# Designing a nanobody against a Chloroflexota virulence factor domain

A tryptophan on one of the target's strands sits in the middle of this binding site, with a short helix on one side and a second tryptophan on the other. The target is a virulence factor domain-containing protein from Chloroflexota, possibly just one domain of it, and the binder is a nanobody (VHH).

Target sequence: MAEVRILYWKEVPSQVQARDGRNEFSVLLQERFQQGIDSIAMQDGSFGTDQYLDGWQWGDYKKIKGSADDVSKKLAKTIEENYPKNFTQLILKMNKDGTRNPLPGGTDHWIG

Starting nanobody: EVQLVESGGGLVQAGGSLRLSCVASGILNPDLPSAWYRQPPGNERDWVATIVRSYIFYADSVKGRFTVSRDNAKNTLYLQMNSLEPEDTATYYCWDAGRDIWGQGTLVTVSS

The predicted pose of the binder on its target:
Amino acid sequence: MAEVRILYWKEVPSQVQARDGRNEFSVLLQERFQQGIDSIAMQDGSFGTDQYLDGWQWGDYKKIKGSADDVSKKLAKTIEENYPKNFTQLILKMNKDGTRNPLPGGTDHWIG
Amino acid sequence: EVQLVESGGGLVQAGGSLRLSCVASGILNPDLPSAWYRQPPGNERDWVATIVRSYIFYADSVKGRFTVSRDNAKNTLYLQMNSLEPEDTATYYCWDAGRDIWGQGTLVTVSS
Repeated sequence: MAEVRILYWKEVPSQVQARDGRNEFSVLLQERFQQGIDSIAMQDGSFGTDQYLDGWQWGDYKKIKGSADDVSKKLAKTIEENYPKNFTQLILKMNKDGTRNPLPGGTDHWIG
Repeated sequence: EVQLVESGGGLVQAGGSLRLSCVASGILNPDLPSAWYRQPPGNERDWVATIVRSYIFYADSVKGRFTVSRDNAKNTLYLQMNSLEPEDTATYYCWDAGRDIWGQGTLVTVSS
């Protein structure tokens, strides 16, 4: 059994971490996620303040069958394949429209 | 298991300088934030500075006096503290978001 969690900046996933017994694996998502986080932070007013750091939060651990290595790689791949290529534009539109949920899990429906 | 160990704390007179180190026992991802915090005696832990990629942010109370730097080859963060004041007396901690780990802290005492 592995335990898996996601590091988010607000609602945007950035890294998957999994552990089992004595092993721990972390998978940083593709560069587009880091670029998108910075772009959103610059436009929502967080950038350059303590609010930027406050946005970095871990989601809860979930137990999943498999090794930490396999589980972390599979979840990271699923996020990378399913998360919209234009997520930056979508989130900024939701921010302008007042429908944004800027917390861990707020866009998890995009993952599948 | 990666650990963070702070060092360089001690007793210093007001107006003096200290350089703190935070050494990680494994690789830290520079694309995710690391931070310095401090906890004054009898008070809550306060944010001091953040480093992520090429960006560095400082709390207003330390801006211009403290400098953060990083040596990725040594997995080490530094906090150069100049023009120290008695109000800077605290236990200083480093934290890394990518690993979700804190150091044990190093005590800085600034005497008048």

Residues are numbered sequentially along each chain, not by an antibody scheme. Every structure and outcome here comes from computer prediction, with nothing measured in the lab. Each design makes one edit to the template, meaning the best design so far, and is compared with it.

## CDR3 and the target's strands

Q: Binder D100, in CDR3, lies against target R5 and W58 and forms a salt bridge with R5. What does D100V do?

A: The modelled interface improves, and this design becomes the template. V100 gives up the salt bridge but stays against W58, suggesting that a nonpolar neighbor for that ring is worth more than the charge pair. Elsewhere, binder P33, V52 and Y55 gain contacts with target Y52, F47 and M42, respectively, while binder L32 and W47 lose some, so the benefit may not be wholly local.

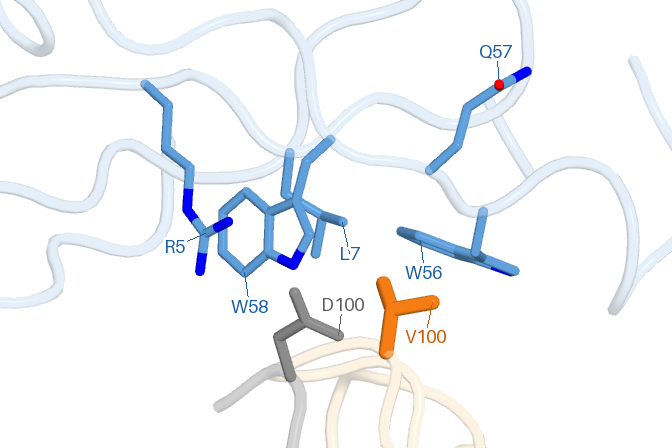
D100V near target R5 and W58, with the old side chain in gray, the new one in orange and target residues in blue. Here and below, any dashes link polar atoms that lie close in one sampled model; the discussion ignores those that don't recur across predictions.

Q: Binder V100 rests against target W58. How does V100N compare?

A: It ranks lower, so valine stays. N100 still reaches W58, but a polar amide is probably a poorer partner for the ring. Other contacts shift too: binder A35 loses target L53 and binder W95 loses target W56, while binder L32 regains target L7.

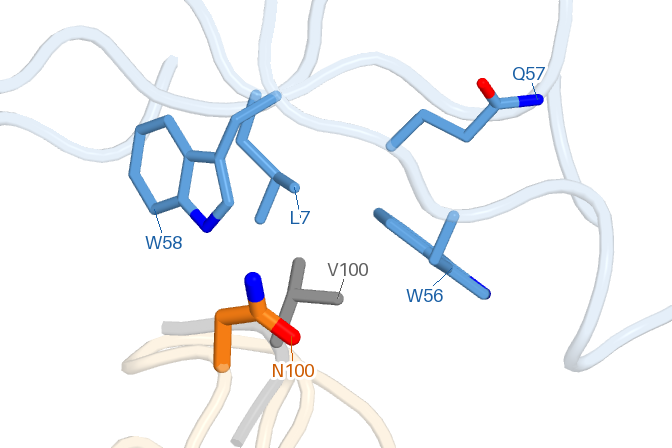
V100N beside target L7, W56, Q57 and W58.

Q: Binder G98, also in CDR3, makes a backbone hydrogen bond to target Q15. What happens with G98M?

A: The design is predicted to bind far more weakly. M98 keeps the hydrogen bond and adds no contact, so the contacts do not explain the drop. The loop may need glycine's small size or its backbone freedom.

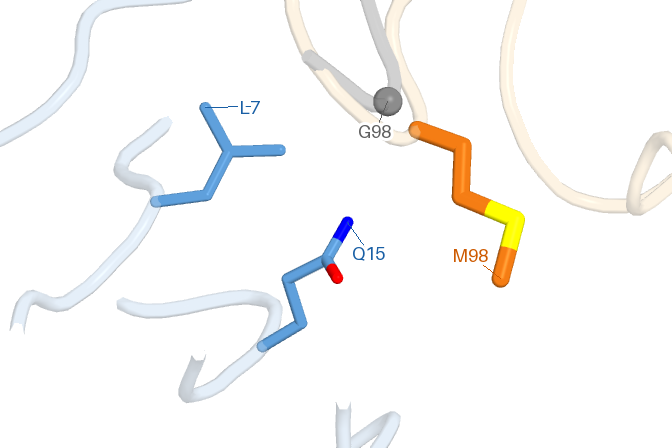
G98M near target L7 and Q15.

## CDR1 and the middle of the site

Q: Binder P33, in CDR1, nestles against target Y52, L53 and W56. What is the effect of P33E?

A: The modelled interface deteriorates sharply, and the binder can no longer be placed with confidence. A charge is probably costly among these largely nonpolar side chains, though the loss of proline itself may matter as much.

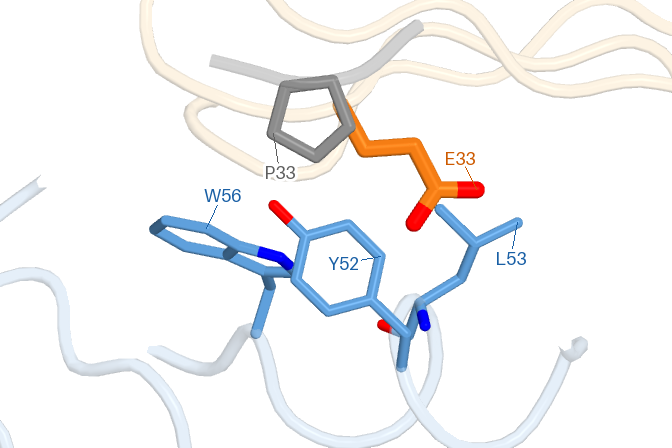
P33E, laid onto the template's pose, with target Y52, L53 and W56.

Q: P33A puts a small, uncharged residue where the binder's proline meets target Y52, L53 and W56. How does it fare?

A: It ranks far lower, with no reliable binding pose. Charge therefore cannot be the whole story at this position. Alanine offers less surface and lacks the ring that restrains the backbone.

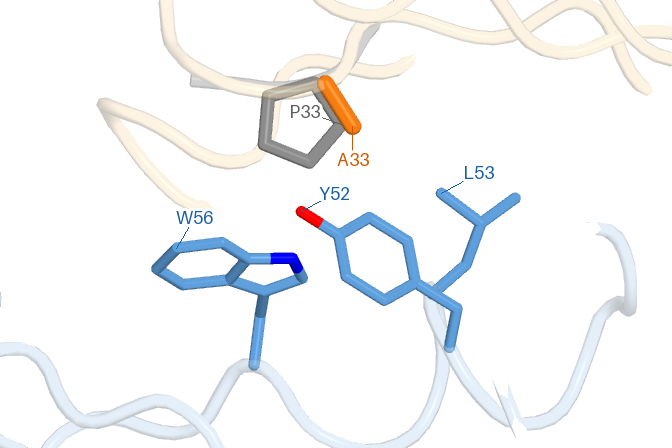
P33A beside target Y52, L53 and W56.

Q: P33F offers the same target residues, Y52, L53 and W56, an aromatic ring in place of proline. What follows?

A: The edit is predicted to diminish binding greatly, and the arrangement of the complex becomes uncertain. More nonpolar surface evidently does not make up for proline, and the large ring may not fit.

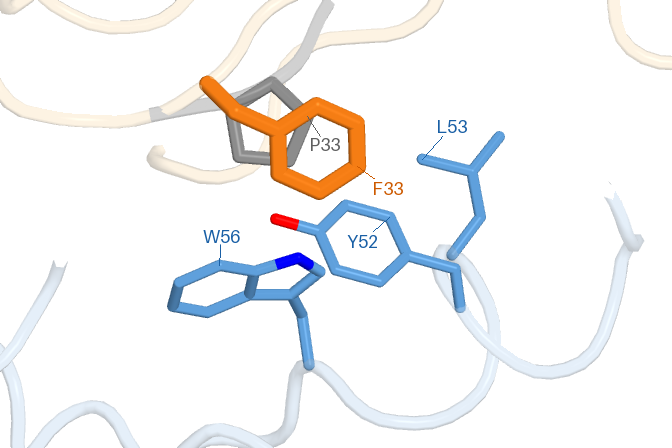
P33F with target Y52, L53 and W56.

Q: Binder D31, in CDR1, touches target L28. What does D31L change?

A: This edit is predicted to boost binding and joins D100V in the template. L31 now lies against target E31 and Q34, on a helix. Leucine can cover the carbon portions of those side chains, and removing a negative charge near the target's glutamate probably helps as well.

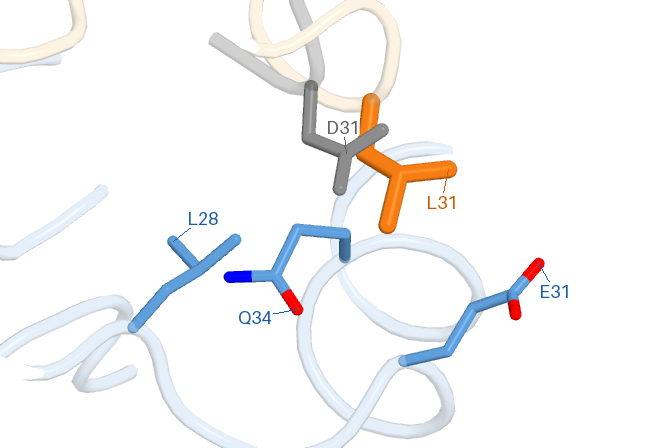
D31L near target L28, E31 and Q34.

Q: Valine is close in size to binder P33, which sits against target Y52, L53 and W56. How does P33V do?

A: It ranks far below the template and yields no trustworthy pose. Since similar size and greasiness are not enough, proline's particular shape or its hold on the CDR1 backbone seems to be what counts.

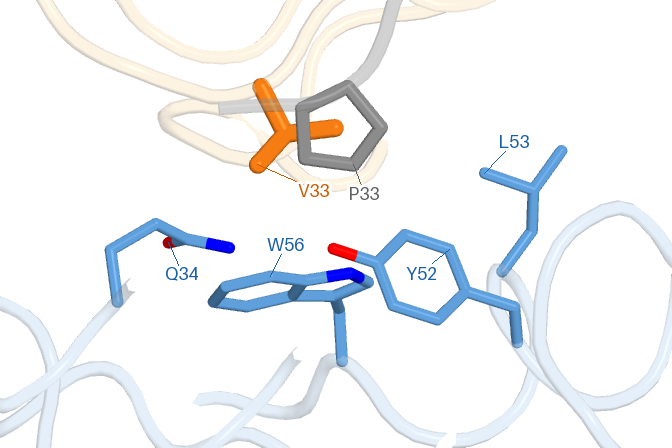
P33V among target Q34, Y52, L53 and W56.

## CDR3 beside target E24 and W58

Q: Binder R99, in CDR3, forms a salt bridge with target E24, a hydrogen bond to target S26 and a backbone hydrogen bond to target W58. What comes of R99L?

A: The modelled interface deteriorates, and the edit is dropped. L99 only grazes W58, and all of those polar links are gone. Leucine apparently offers too little in return.

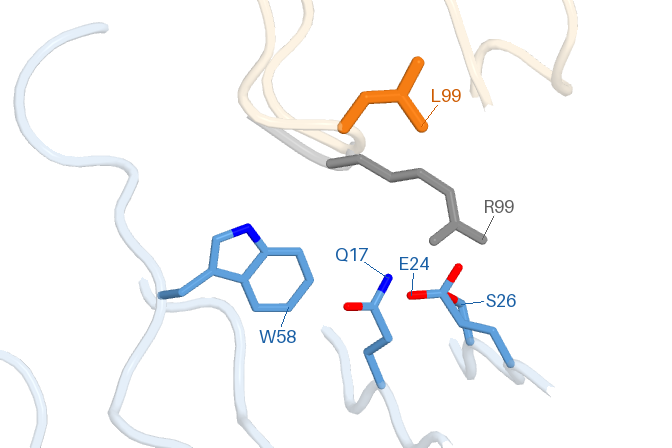
R99L with target Q17, E24, S26 and W58.

Q: R99Y replaces the same binder arginine, with its links to target E24, S26 and W58, by tyrosine. What is the result?

A: The design is predicted to bind more tightly and becomes the template, now carrying D31L, R99Y and D100V. Y99 keeps the backbone hydrogen bond to W58, which leucine lost, but gives up E24 and S26. The salt bridge is thus dispensable. Tyrosine may seat the loop better, though no new contact accounts for the gain.

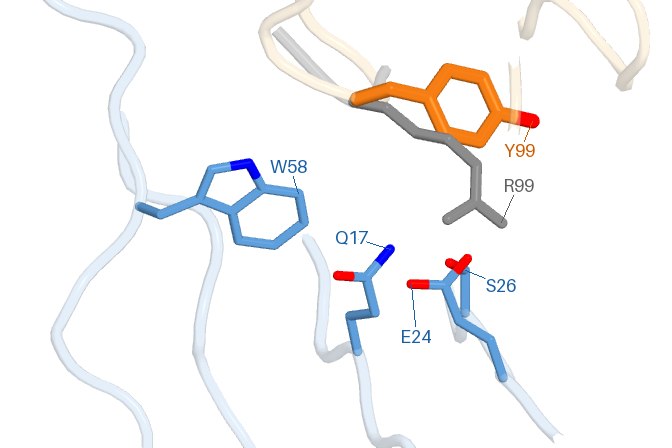
R99Y with target Q17, E24, S26 and W58.

## Around target L53

Q: Binder P33 contacts target L53 along with Y52 and W56. What happens when P33L brings in a longer aliphatic side chain?

A: The design ranks far lower, and the prediction settles on no dependable pose. Charged, small, aromatic and branched replacements all fare alike, which points to a need for proline's compact, rigid ring.

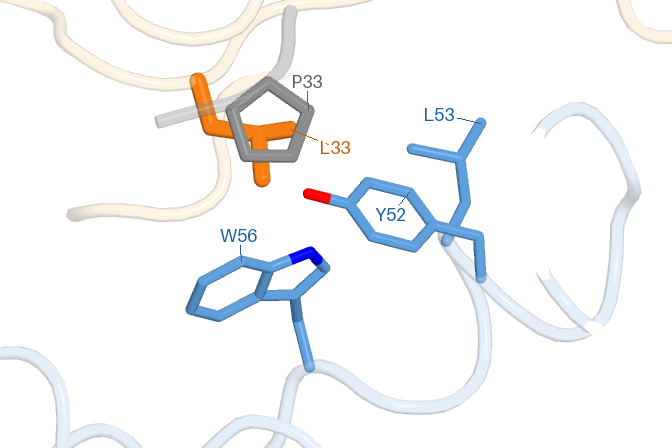
P33L beside target Y52, L53 and W56.

Q: Binder T50, in CDR2, only brushes target L53. What does T50R do?

A: It is predicted to diminish binding severely, leaving the binder's placement in doubt. A long, charged side chain probably cannot be housed next to L53. A residue that makes little contact does not necessarily have room to grow.

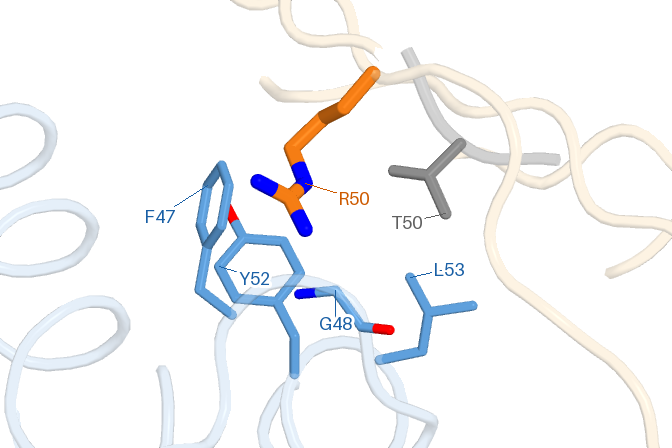
T50R near target F47, G48, Y52 and L53.

Q: Binder A35, at the end of CDR1, sets its methyl group against target L53. How does A35S compare?

A: The modelled interface deteriorates badly, and no convincing complex emerges. Serine adds only a hydroxyl, but burying that group against leucine without a hydrogen-bond partner is likely to be expensive.

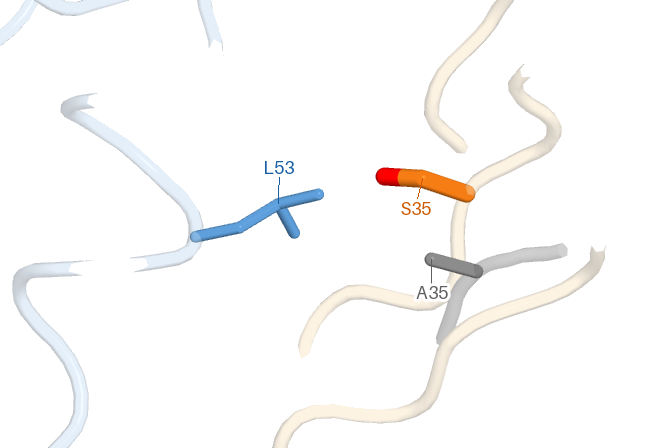
A35S next to target L53.

Q: A35D puts a carboxylate where the binder's alanine meets target L53. What is the outcome?

A: This design also ranks far lower, without a well-defined pose. Taken with serine, it suggests that the spot tolerates polar groups poorly, although added bulk could contribute in both cases.

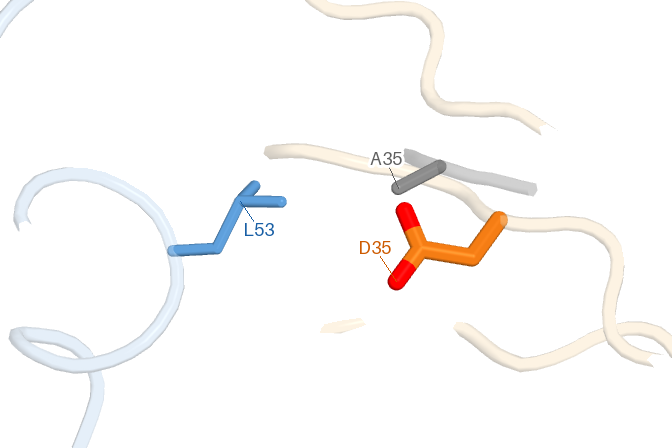
A35D next to target L53.

## CDR3 along target W58

Q: Binder V100 leans on target W58. What does the extra carbon of V100I bring?

A: The ranking is essentially unchanged, and the template keeps valine. I100 reaches target L7 and Q57 as well as W58, but the added contacts bring no clear benefit. Either branched nonpolar residue seems to cover W58 adequately.

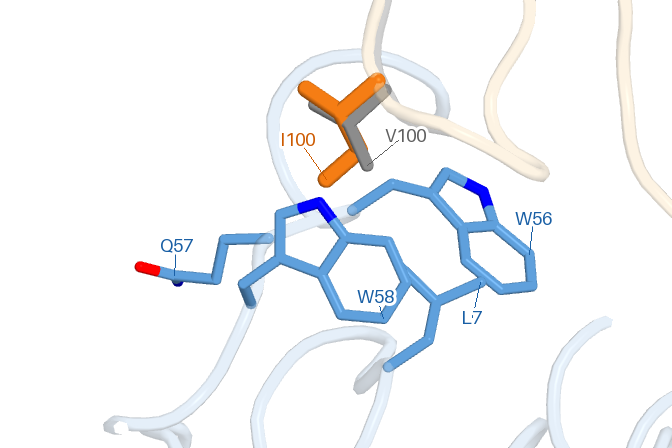
V100I beside target L7, W56, Q57 and W58.

Q: Binder Y99 makes a backbone hydrogen bond to target W58. How does Y99K fare?

A: The design is predicted to bind much more weakly. K99 keeps that bond and restores a salt bridge with target E24, yet binder E1 now sits close to E24 too. Repulsion between the two glutamates and the loss of tyrosine's ring may both contribute. A recovered salt bridge does not guarantee a better interface.

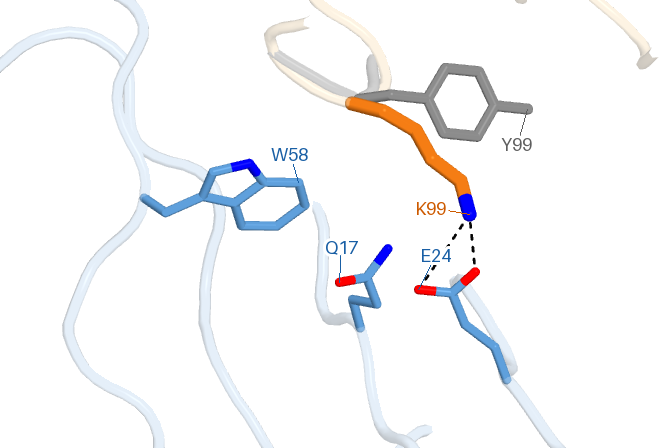
Y99K near target Q17, E24 and W58.

Q: Y99F removes only the hydroxyl from the binder tyrosine whose backbone bonds to target W58. What is the effect?

A: It ranks lower, so tyrosine stays. F99 retains the backbone hydrogen bond, and the contacts leave the difference unexplained. The hydroxyl appears to matter, perhaps because a polar tip suits a partly exposed position.

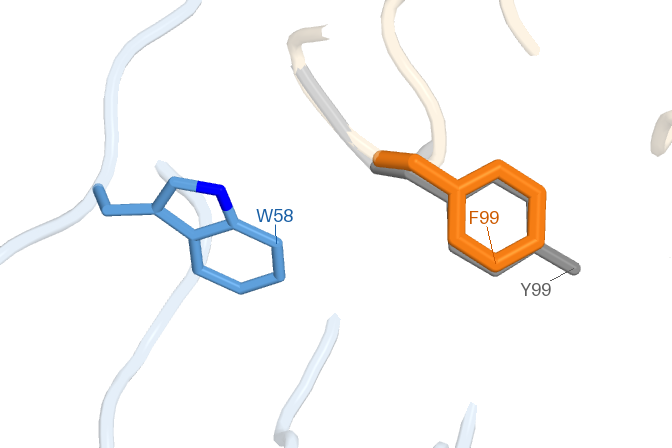
Y99F beside target W58.

## What this target wants from a binder

The best design carries D31L, R99Y and D100V. It ranks far higher than the starting nanobody, and its interface is predicted with confidence.

Best design: EVQLVESGGGLVQAGGSLRLSCVASGILNPLLPSAWYRQPPGNERDWVATIVRSYIFYADSVKGRFTVSRDNAKNTLYLQMNSLEPEDTATYYCWDAGYVIWGQGTLVTVSS

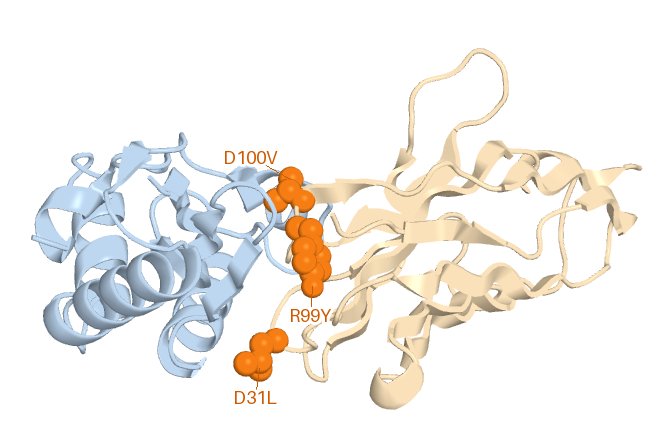
The whole complex, with the target in pale blue, the binder in pale orange and the side chains that differ from the start as orange spheres.

The predictions favor a close, nonpolar fit around target Y52, L53 and W56. Binder P33 and A35 lie at its center, supported by binder L32, Y37, W95 and A97. Keep proline at 33 and alanine at 35, and avoid arginine in place of binder T50, since every edit tried at these positions loses a reliable pose.

Along the target's strands, the predictions favor glycine at binder 98, whose backbone bonds to target Q15, and tyrosine at 99, whose backbone bonds to target W58. Position 100 does best with valine or isoleucine against W58. Avoid methionine at 98, lysine, leucine or phenylalanine at 99, and aspartate or asparagine at 100. In CDR1, leucine is preferred to aspartate at binder 31, where it touches target L28 and E31 in the best design.

Binder V52, Y55 and F57 cover target F47, and binder R53 forms a salt bridge with target D38, but these positions are never edited, so their preferences are unknown. The salt bridges to target R5 and E24 can both be given up. Overall, the predictions favor an undisturbed nonpolar core with well-fitting, uncharged side chains at its rim.